# Fitting a minibinder to a mixed surface on PilT

How do you cover a greasy patch of protein without stranding the polar groups around it? This site on the twitching motility protein PilT, from Oscillatoriophycideae, poses that problem: leucines and aromatic rings lie among amides and charged side chains. Our binder is a 68-residue miniprotein that meets it with two helices.

Target sequence: MLAVDTNTFVRLLTQDDEPQYDKSLQIFQKQDIFVPDTVLLETEWVLRFAYNFKPSEICQVFRNLLGLPNVHPTNATLIAQALRWHENSLDFADALHLAQSQSCSVLYTLDAKFAKR

Starting binder: SERRREARARREEERAKRNPQVLAELAELQRRAREAKGKDEELTEELIKEFFELLGEMVRYNKAVAAQ

Backbone model:
């Protein structure tokens, strides 16, 4: 499984460097891709501020991305909830933080269990 | 002032027309990806390529609108 960073994802989005786009596309096509929450946050920021995407457009893009069979988020259910809130006027970073806060006890519990083994 | 408002309104109208078309194609692509369920590597690669092509179209359109 390969973790993608924001710069690779931005290359796929902007397509302003054809050789880099082709290389990034092949990597994305040939491997299972892990998308960290921080990459989603940075990508939303780029889409919103650099390219004037509206919340509904960003949510559709992220739903498509996360719906690809080889793409793996940290928590699909949590992110889907954040996307629903974002479409309904909550800032995406706030929506993600709120969704993570609802499952914080689960995350802390998992950390404690992993620390024990 | 009136001419500037009319030019801006025309650009926003063009954006409003293009974006729903691309969003509809993205929604259809999402449906195809769900139906595929990762059963076919060739289809998965095609879905990924189509996704980024559609996304690139939105990026390019938004850049063209902002370039004015």
């Amino acid at each position: 499984m390969l973790a993608v960073d924001t710069n690779t994802f931005v290359r796929l989005l902007t397509q302003d460097d054809e050789p880099q786009y082709d290389k990034s596309l092949q990597i994305f096509q040939k491997q299972d891709i892990f998308v960290p929450d921080t990459v989603l946050l940075e990508t939303e920021w780029v889409l919103r501020f650099a390219y004037n995407f509206k919340p509904s457009e960003i949510c559709q893009v992220f739903r498509n991305l996360l719906g690809l069979p080889n793409v793996h988020p940290t928590n699909a259910t949590l992110i889907a909830q954040a996307l629903r809130w974002h479409e309904n006027s909550l800032d995406f970073a706030d929506a993600l933080h709120l969704a993570q806060s609802q499952s914080c006890s689960v995350l802390y519990t998992l950390d404690a269990k992993f620390a024990k083994r | 002032s009136e001419r500037r408002r009319e030019a801006r309104a025309r650009r926003e109208e063009e954006r409003a027309k293009r974006n729903p078309q691309v969003l509809a194609e993205l929604a259809e692509l999402q449906r195809r990806a769900r139906e595929a369920k990762g059963k076919d590597e060739e289809l998965t690669e095609e879905l990924i390529k189509e996704f980024f092509e559609l996304l690139g179209e939105m990026v390019r359109y938004n850049k063209a609108v902002a370039a004015q």

The structures here are computed, and every effect on binding is a call based on a model's assessment of the interface, with nothing measured. Each trial makes one or more swaps in the best design so far, initially the starting binder, and is compared with that design.

## Trial 1: Leu26→Ala

Should Leu26→Ala, in the binder's first helix, weaken binding?

Prediction: Yes, it should bind worse.

Leu26 packs against the target's Gln60 and Asn64. Alanine keeps the Gln60 contact and a backbone hydrogen bond to Asn64, but no longer packs against that asparagine. The lost cover probably matters, despite new contacts elsewhere. Leucine stays.

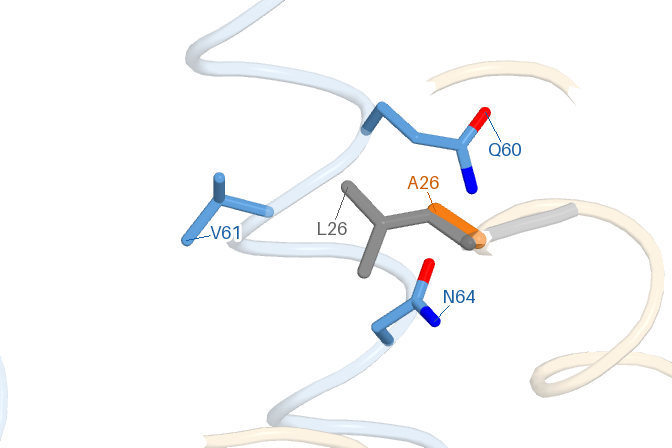
Leu26→Ala near the target's Gln60, Val61 and Asn64, with the old side chain gray, the new one orange and target residues blue. The close-ups each come from a single predicted structure, whose polar contacts are dashed; the text follows the consensus of the predictions, so the two can differ.

## Trial 2: Ala33→Ile/Gly38→Asp

Is Ala33→Ile/Gly38→Asp bad news for binding?

Prediction: No, it is neutral news.

In the first helix, Ala33 only grazes the target's Gly67, whereas isoleucine packs on its Pro69. In the binder's loop, Asp38 gives up glycine's faint touch on that proline. The binder also shifts, loosening the contacts of its Leu23 and Leu26, so gains and losses may cancel. Neither swap is kept.

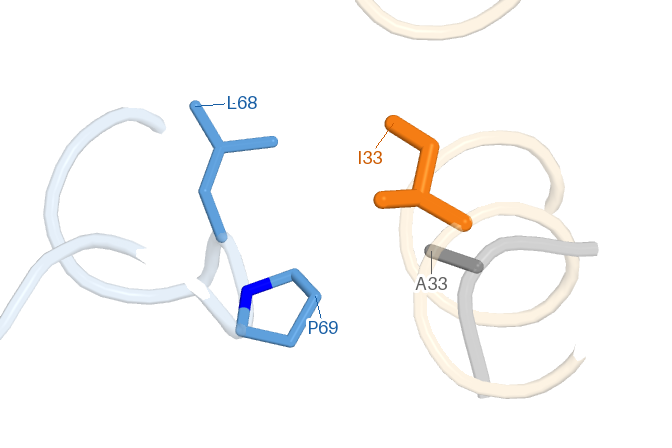
Ala33→Ile beside the target's Leu68 and Pro69, with the old binder laid onto the new pose.

## Trial 3: Phe52→Leu

Is Phe52→Leu, in the second helix, affinity-enhancing, affinity-reducing or neutral?

Prediction: Neutral.

The binder's Phe52 sits against the target's Phe9, Leu12, Tyr21 and Phe28. Of these, leucine reaches only Leu12, though the backbone hydrogen bond to the target's Gln15 survives. This suggests that the aromatic ring is dispensable. With no gain, phenylalanine stays.

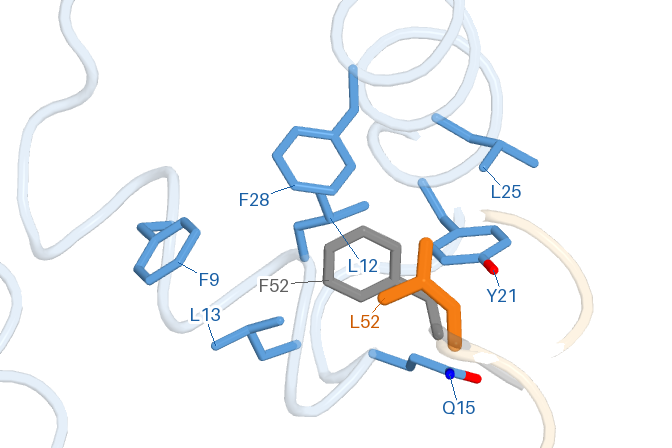
Phe52→Leu among target residues including Phe9, Leu12, Tyr21 and Phe28.

## Trial 4: Lys49→Leu

Should the Lys49→Leu variant bind worse than the best design so far?

Prediction: No, about the same.

Lys49, in the second helix, packs on the target's Leu25, presumably using its long hydrocarbon stem. Leucine merely brushes that residue and the target's Gln29. A greasier side chain seems to add little if it cannot reach, and the swap is dropped.

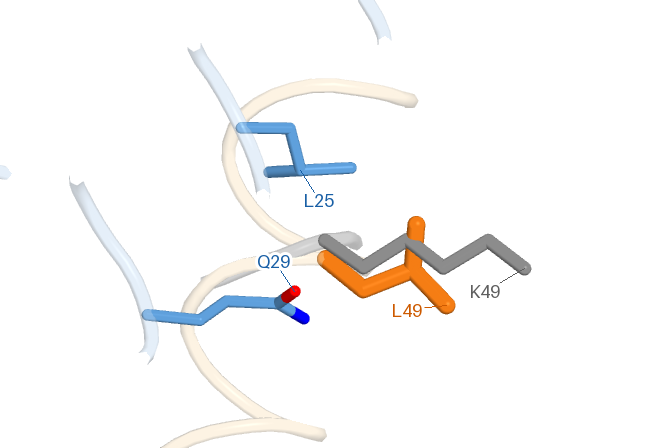
Lys49→Leu beside the target's Leu25 and Gln29.

## Trial 5: Lys63→Leu

Does Lys63→Leu spell trouble for binding?

Prediction: No, it makes little difference.

Late in the second helix, Lys63 lies against the target's Tyr51. Leucine keeps that contact and adds the target's Phe53, a natural nonpolar pairing. But the binder shifts and its Leu23 and Leu26 lose contacts, perhaps offsetting the benefit. Lysine stays.

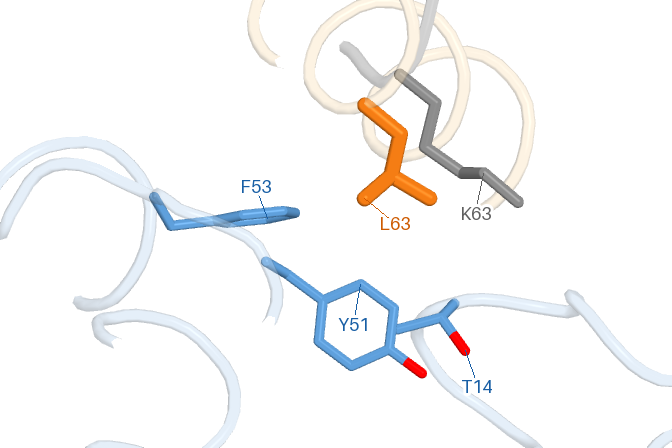
Lys63→Leu near the target's Tyr51 and Phe53, with the old binder laid onto the new pose.

## Trial 6: Gln30→Ala/Val59→Ala

How would you classify Gln30→Ala/Val59→Ala: enhancing, reducing or neutral for affinity?

Prediction: Strongly affinity-enhancing.

In the first helix, Gln30 hydrogen-bonds to the target's Gln60 and packs on its Arg63, while alanine only skims its Asn64, Gly67 and Leu68. In the second helix, Ala59 keeps valine's contacts with the target's Tyr51 and Phe53 but trades Leu13 for Thr14.

The binder's Leu23 now also reaches the target's Val61 and Asn64, while Leu26 loses some of its hold. Smaller side chains may let the helices settle more comfortably, though neither swap can be credited alone. Both carry forward in the new best design so far.

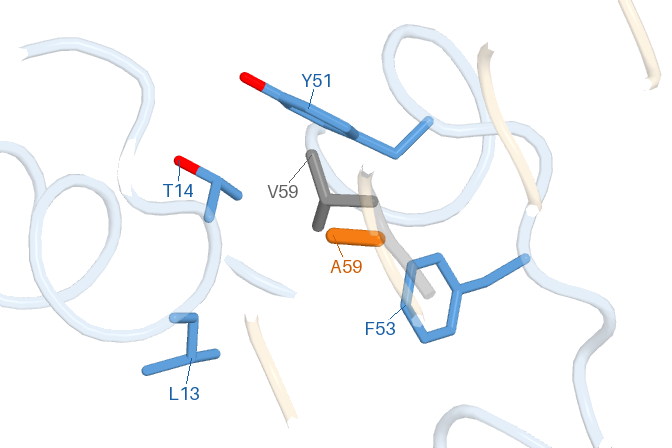
Val59→Ala beside the target's Leu13, Thr14, Tyr51 and Phe53.

## Trial 7: Glu12→Asp/Asn19→Tyr

Should we expect weaker binding from Glu12→Asp/Asn19→Tyr?

Prediction: Yes, far weaker.

Both positions lie in the first helix. Glu12 forms a salt bridge with the target's Lys54, which the shorter aspartate does not make. Asn19 hydrogen-bonds to the target's Glu57, while tyrosine only packs against it. The lost polar pairings or the ring's bulk could be responsible, and both swaps are discarded.

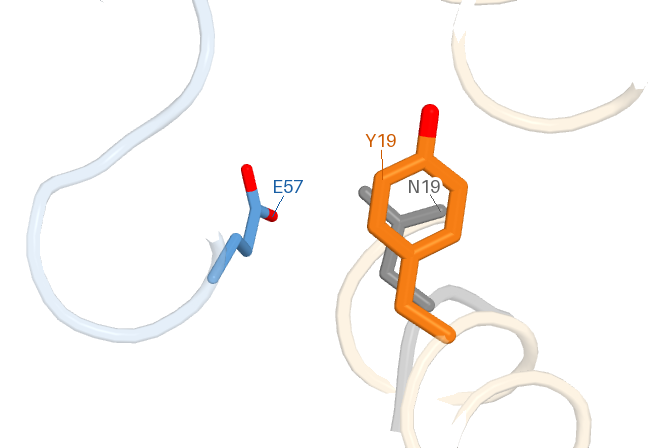
Asn19→Tyr next to the target's Glu57.

## Trial 8: Leu55→Asn/Ala66→Val

Is Leu55→Asn/Ala66→Val, in the second helix, bad news?

Prediction: Yes, binding suffers.

The binder's Leu55 packs on the target's Leu13 and Val61. Asparagine replaces that packing with a hydrogen bond to the Leu13 backbone. Val66, like the alanine it replaces, rests on the target's Asn52. A polar amide in a greasy spot is the likelier culprit, though it is not tested alone. Neither swap is kept.

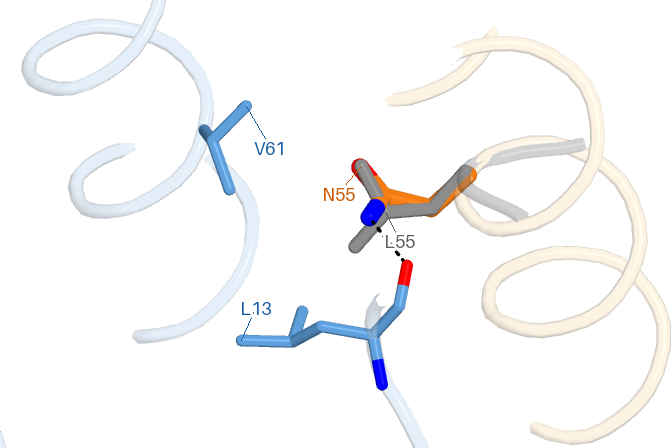
Leu55→Asn near the target's Leu13 and Val61.

## Trial 9: Leu23→Gly/Glu45→Asn

Does Leu23→Gly/Glu45→Asn enhance affinity, reduce it or leave it alone?

Prediction: It reduces affinity.

Leu23, in the first helix, covers the target's Glu57, Gln60 and Val61. Glycine retains only the backbone hydrogen bond to the target's Asn64, and it also tends to destabilize helices. In the second helix, Asn45 still touches the target's Gln29 but loses glutamate's packing and salt bridge with Lys30. Either change could hurt, and both are dropped.

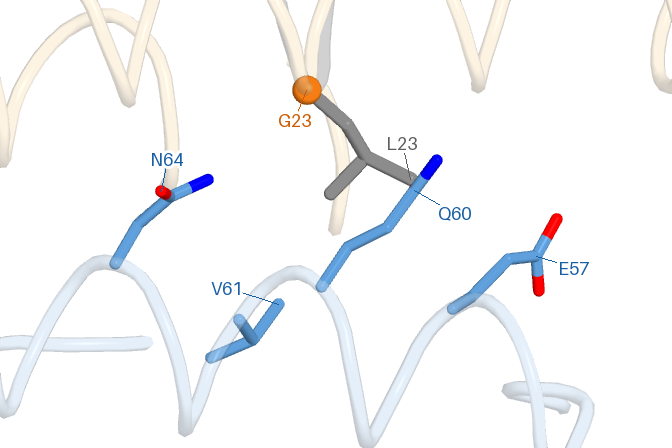
Leu23→Gly facing the target's Glu57, Gln60, Val61 and Asn64.

## Trial 10: Phe52→Arg

Should Phe52→Arg bind worse than the best design so far?

Prediction: Yes, much worse.

In the current design, the binder's Phe52 nestles among the target's Leu12, Leu13, Tyr21, Phe28, Leu65 and Leu68. Arginine hydrogen-bonds to the target's Leu12 backbone but packs only on Leu12 and Leu25. That bond is probably poor compensation for putting a charge in a hydrophobic pocket. The swap is rejected.

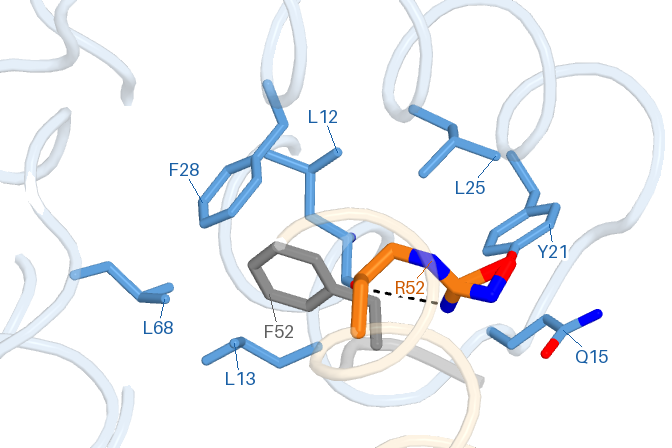
Phe52→Arg among target residues including Leu12, Tyr21, Leu25 and Phe28.

## Trial 11: Leu23→Tyr/Glu45→Ala

Is Leu23→Tyr/Glu45→Ala bad news for binding?

Prediction: Yes, binding weakens.

The binder's Tyr23 still packs on the target's Glu57 and Gln60, but loses Val61 and the backbone hydrogen bond to Asn64. Its Ala45 keeps the target's Gln29 and loses Lys30. Leucine may fit position 23 better than either glycine or a large ring, but both trials also remove the salt bridge at position 45. Neither swap carries forward.

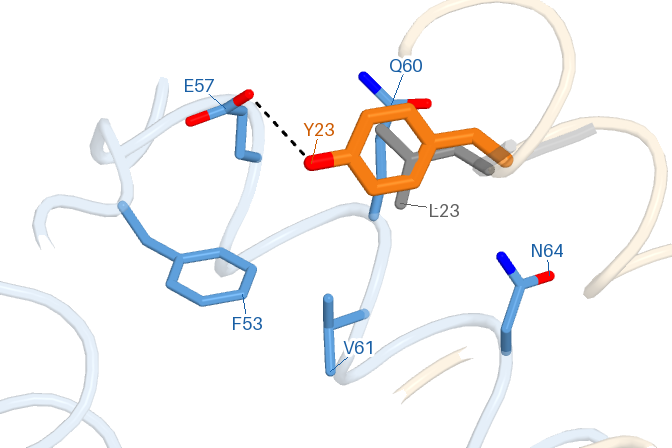
Leu23→Tyr near the target's Glu57, Gln60, Val61 and Asn64.

## Trial 12: Phe52→Ile

Where does Phe52→Ile fall: affinity-enhancing, affinity-reducing or neutral?

Prediction: Affinity-enhancing.

Isoleucine keeps the target's Leu12 and Phe28 and adds Leu25, while giving up the ring's other contacts. Nearby, the binder's Ile48 gains packing on the target's Phe28 and Asn70. A compact, branched hydrophobe may fill the pocket while letting its neighbors close in. Leucine brought no such gain, though in a different background. This becomes the best design so far.

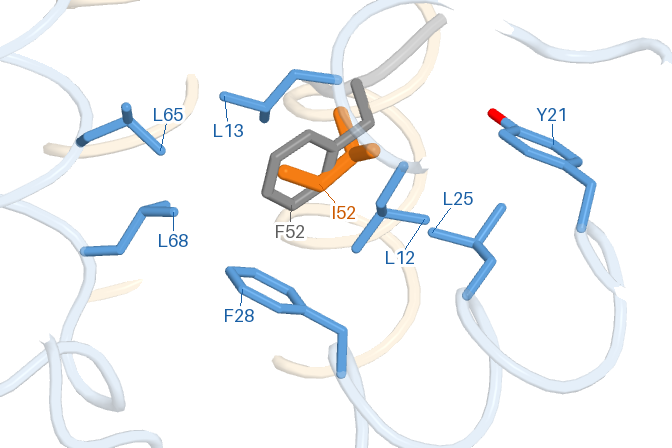
Phe52→Ile among target residues including Leu12, Leu25 and Phe28.

## Trial 13: Ala24→Lys

Would Ala24→Lys be expected to weaken binding?

Prediction: No, it should bind about as well.

Neither residue at this first-helix position makes lasting contact with the target. The salt bridge from the binder's Glu12 to the target's Lys54 disappears without apparent cost, hinting that it is not essential. Alanine stays.

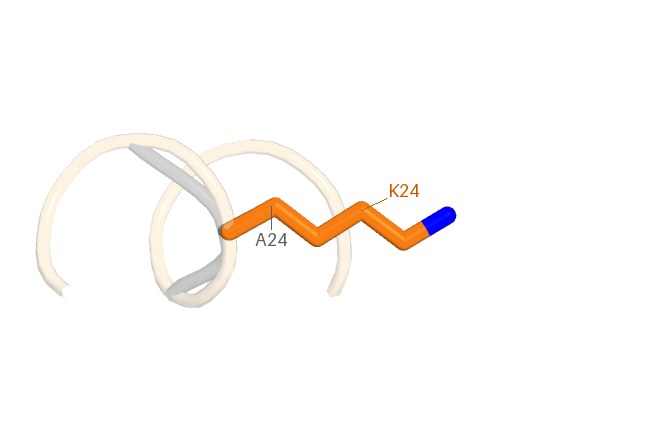
Ala24→Lys, with no target residue close enough to be drawn.

## Trial 14: Pro20→Lys/Glu50→Gln

Is there bad news in Pro20→Lys/Glu50→Gln?

Prediction: No, good news: binding improves.

Neither position 20, in the first helix, nor position 50, in the second, holds the target before or after. Elsewhere, the binder's Asn19 regains packing on the target's Glu57 and its Asn62 engages the target's Asn52, while other contacts lapse.

These contacts do not clearly explain the gain. Removing a proline could alter the helix, and the pair makes the binder more positive, but both explanations are guesses. The two swaps join the best design so far.

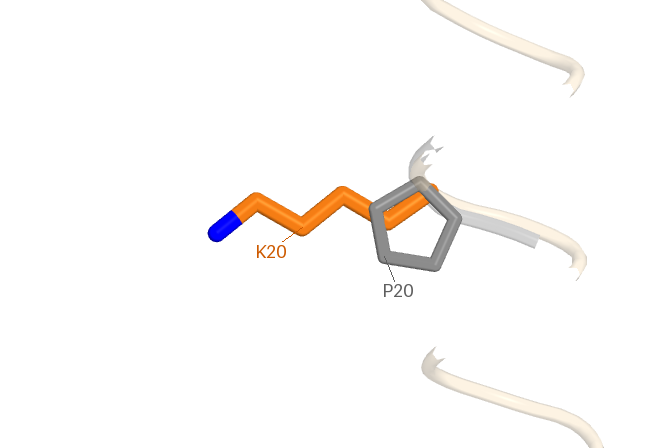
Pro20→Lys, with no target residue near enough to show.

## Trial 15: Ile52→Val

Would you class Ile52→Val as enhancing, reducing or neutral for affinity?

Prediction: Neutral.

Valine is a carbon shorter but packs on the same target residues, Leu12, Leu25 and Phe28. Both side chains branch right next to the backbone, and that shared shape may be what suits the pocket. Isoleucine stays.

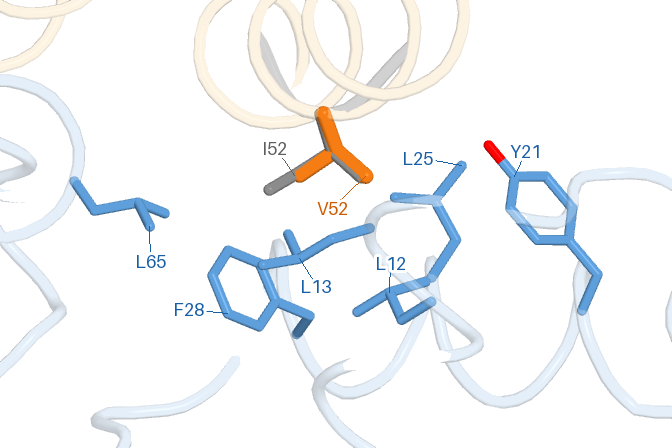
Ile52→Val among target residues including Leu12, Leu25 and Phe28.

## Trial 16: Glu45→Leu

Should the Glu45→Leu variant bind worse?

Prediction: No, about the same.

Leucine gives up the salt bridge to the target's Lys30, but still packs on that lysine and makes a backbone hydrogen bond to the target's Gln29. The charge therefore looks optional. That points toward binder position 23 in trials 9 and 11, although asparagine and alanine at 45 also lost the Lys30 packing. Glutamate stays.

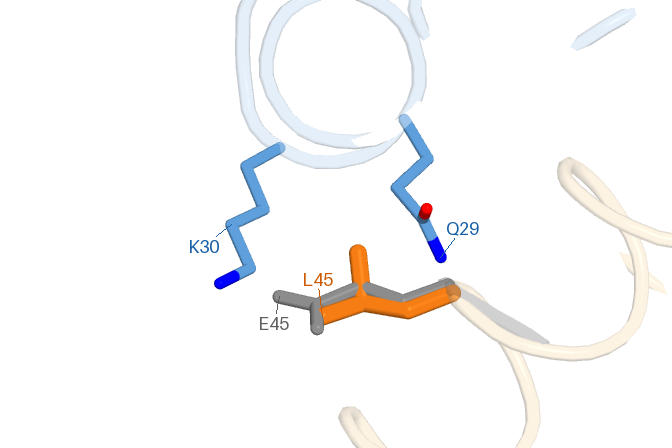
Glu45→Leu beside the target's Gln29 and Lys30.

## Trial 17: Glu12→Tyr/Arg60→Tyr

Is Glu12→Tyr/Arg60→Tyr bad news for binding?

Prediction: Yes, binding suffers.

The binder's Glu12 now hardly reaches the target's Lys54, and tyrosine packs against it. In the second helix, Arg60 forms a salt bridge with the target's Asp16 and a hydrogen bond to its Thr14 backbone, whereas Tyr60 makes no lasting contact. Losing that polar anchor is the likelier cause, though the swaps are not separated. Both are dropped.

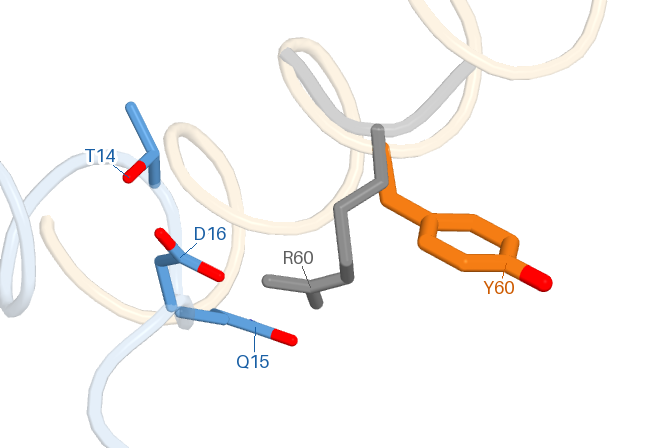
Arg60→Tyr near the target's Thr14, Gln15 and Asp16.

## What this target wants

The overall best design comes from trial 14 and carries Pro20→Lys/Gln30→Ala/Glu50→Gln/Phe52→Ile/Val59→Ala. It is predicted to bind far better than the start, with a confidently modelled interface.

Final binder: SERRREARARREEERAKRNKQVLAELAELARRAREAKGKDEELTEELIKQFIELLGEMARYNKAVAAQ

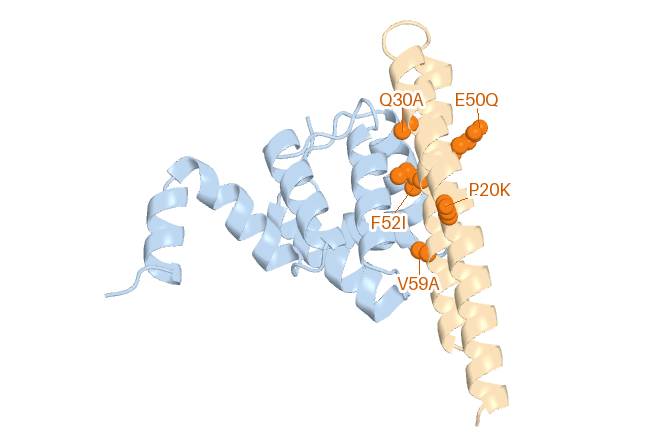
The final complex, with the target pale blue, the binder pale orange and side chains that differ from the start as orange spheres.

The predictions favor a nonpolar core on the binder's second helix. Position 52 does best with isoleucine or valine against the target's Leu12, Leu25 and Phe28. Leucine suits position 55, facing the target's Leu13, Val61 and Leu65. The binder's Ile48 and Phe51 extend this core, though neither was varied.

On the first helix, the predictions favor leucines at 23 and 26, covering the target from Glu57 to Asn64. Alanines at binder positions 30 and 59 are favored as a pair, as are Lys20 and Gln50 away from the interface. At the rim, the binder's Arg60 and Asn19 look worth keeping opposite the target's Asp16 and Glu57, although that evidence comes from paired swaps.

Extra hydrophobicity at binder positions 33, 45, 49 and 63 brings no predicted gain. The models argue against trimming Leu26, probably against glycine or tyrosine at 23 and asparagine at 55, and most clearly against arginine in the greasy pocket that holds position 52.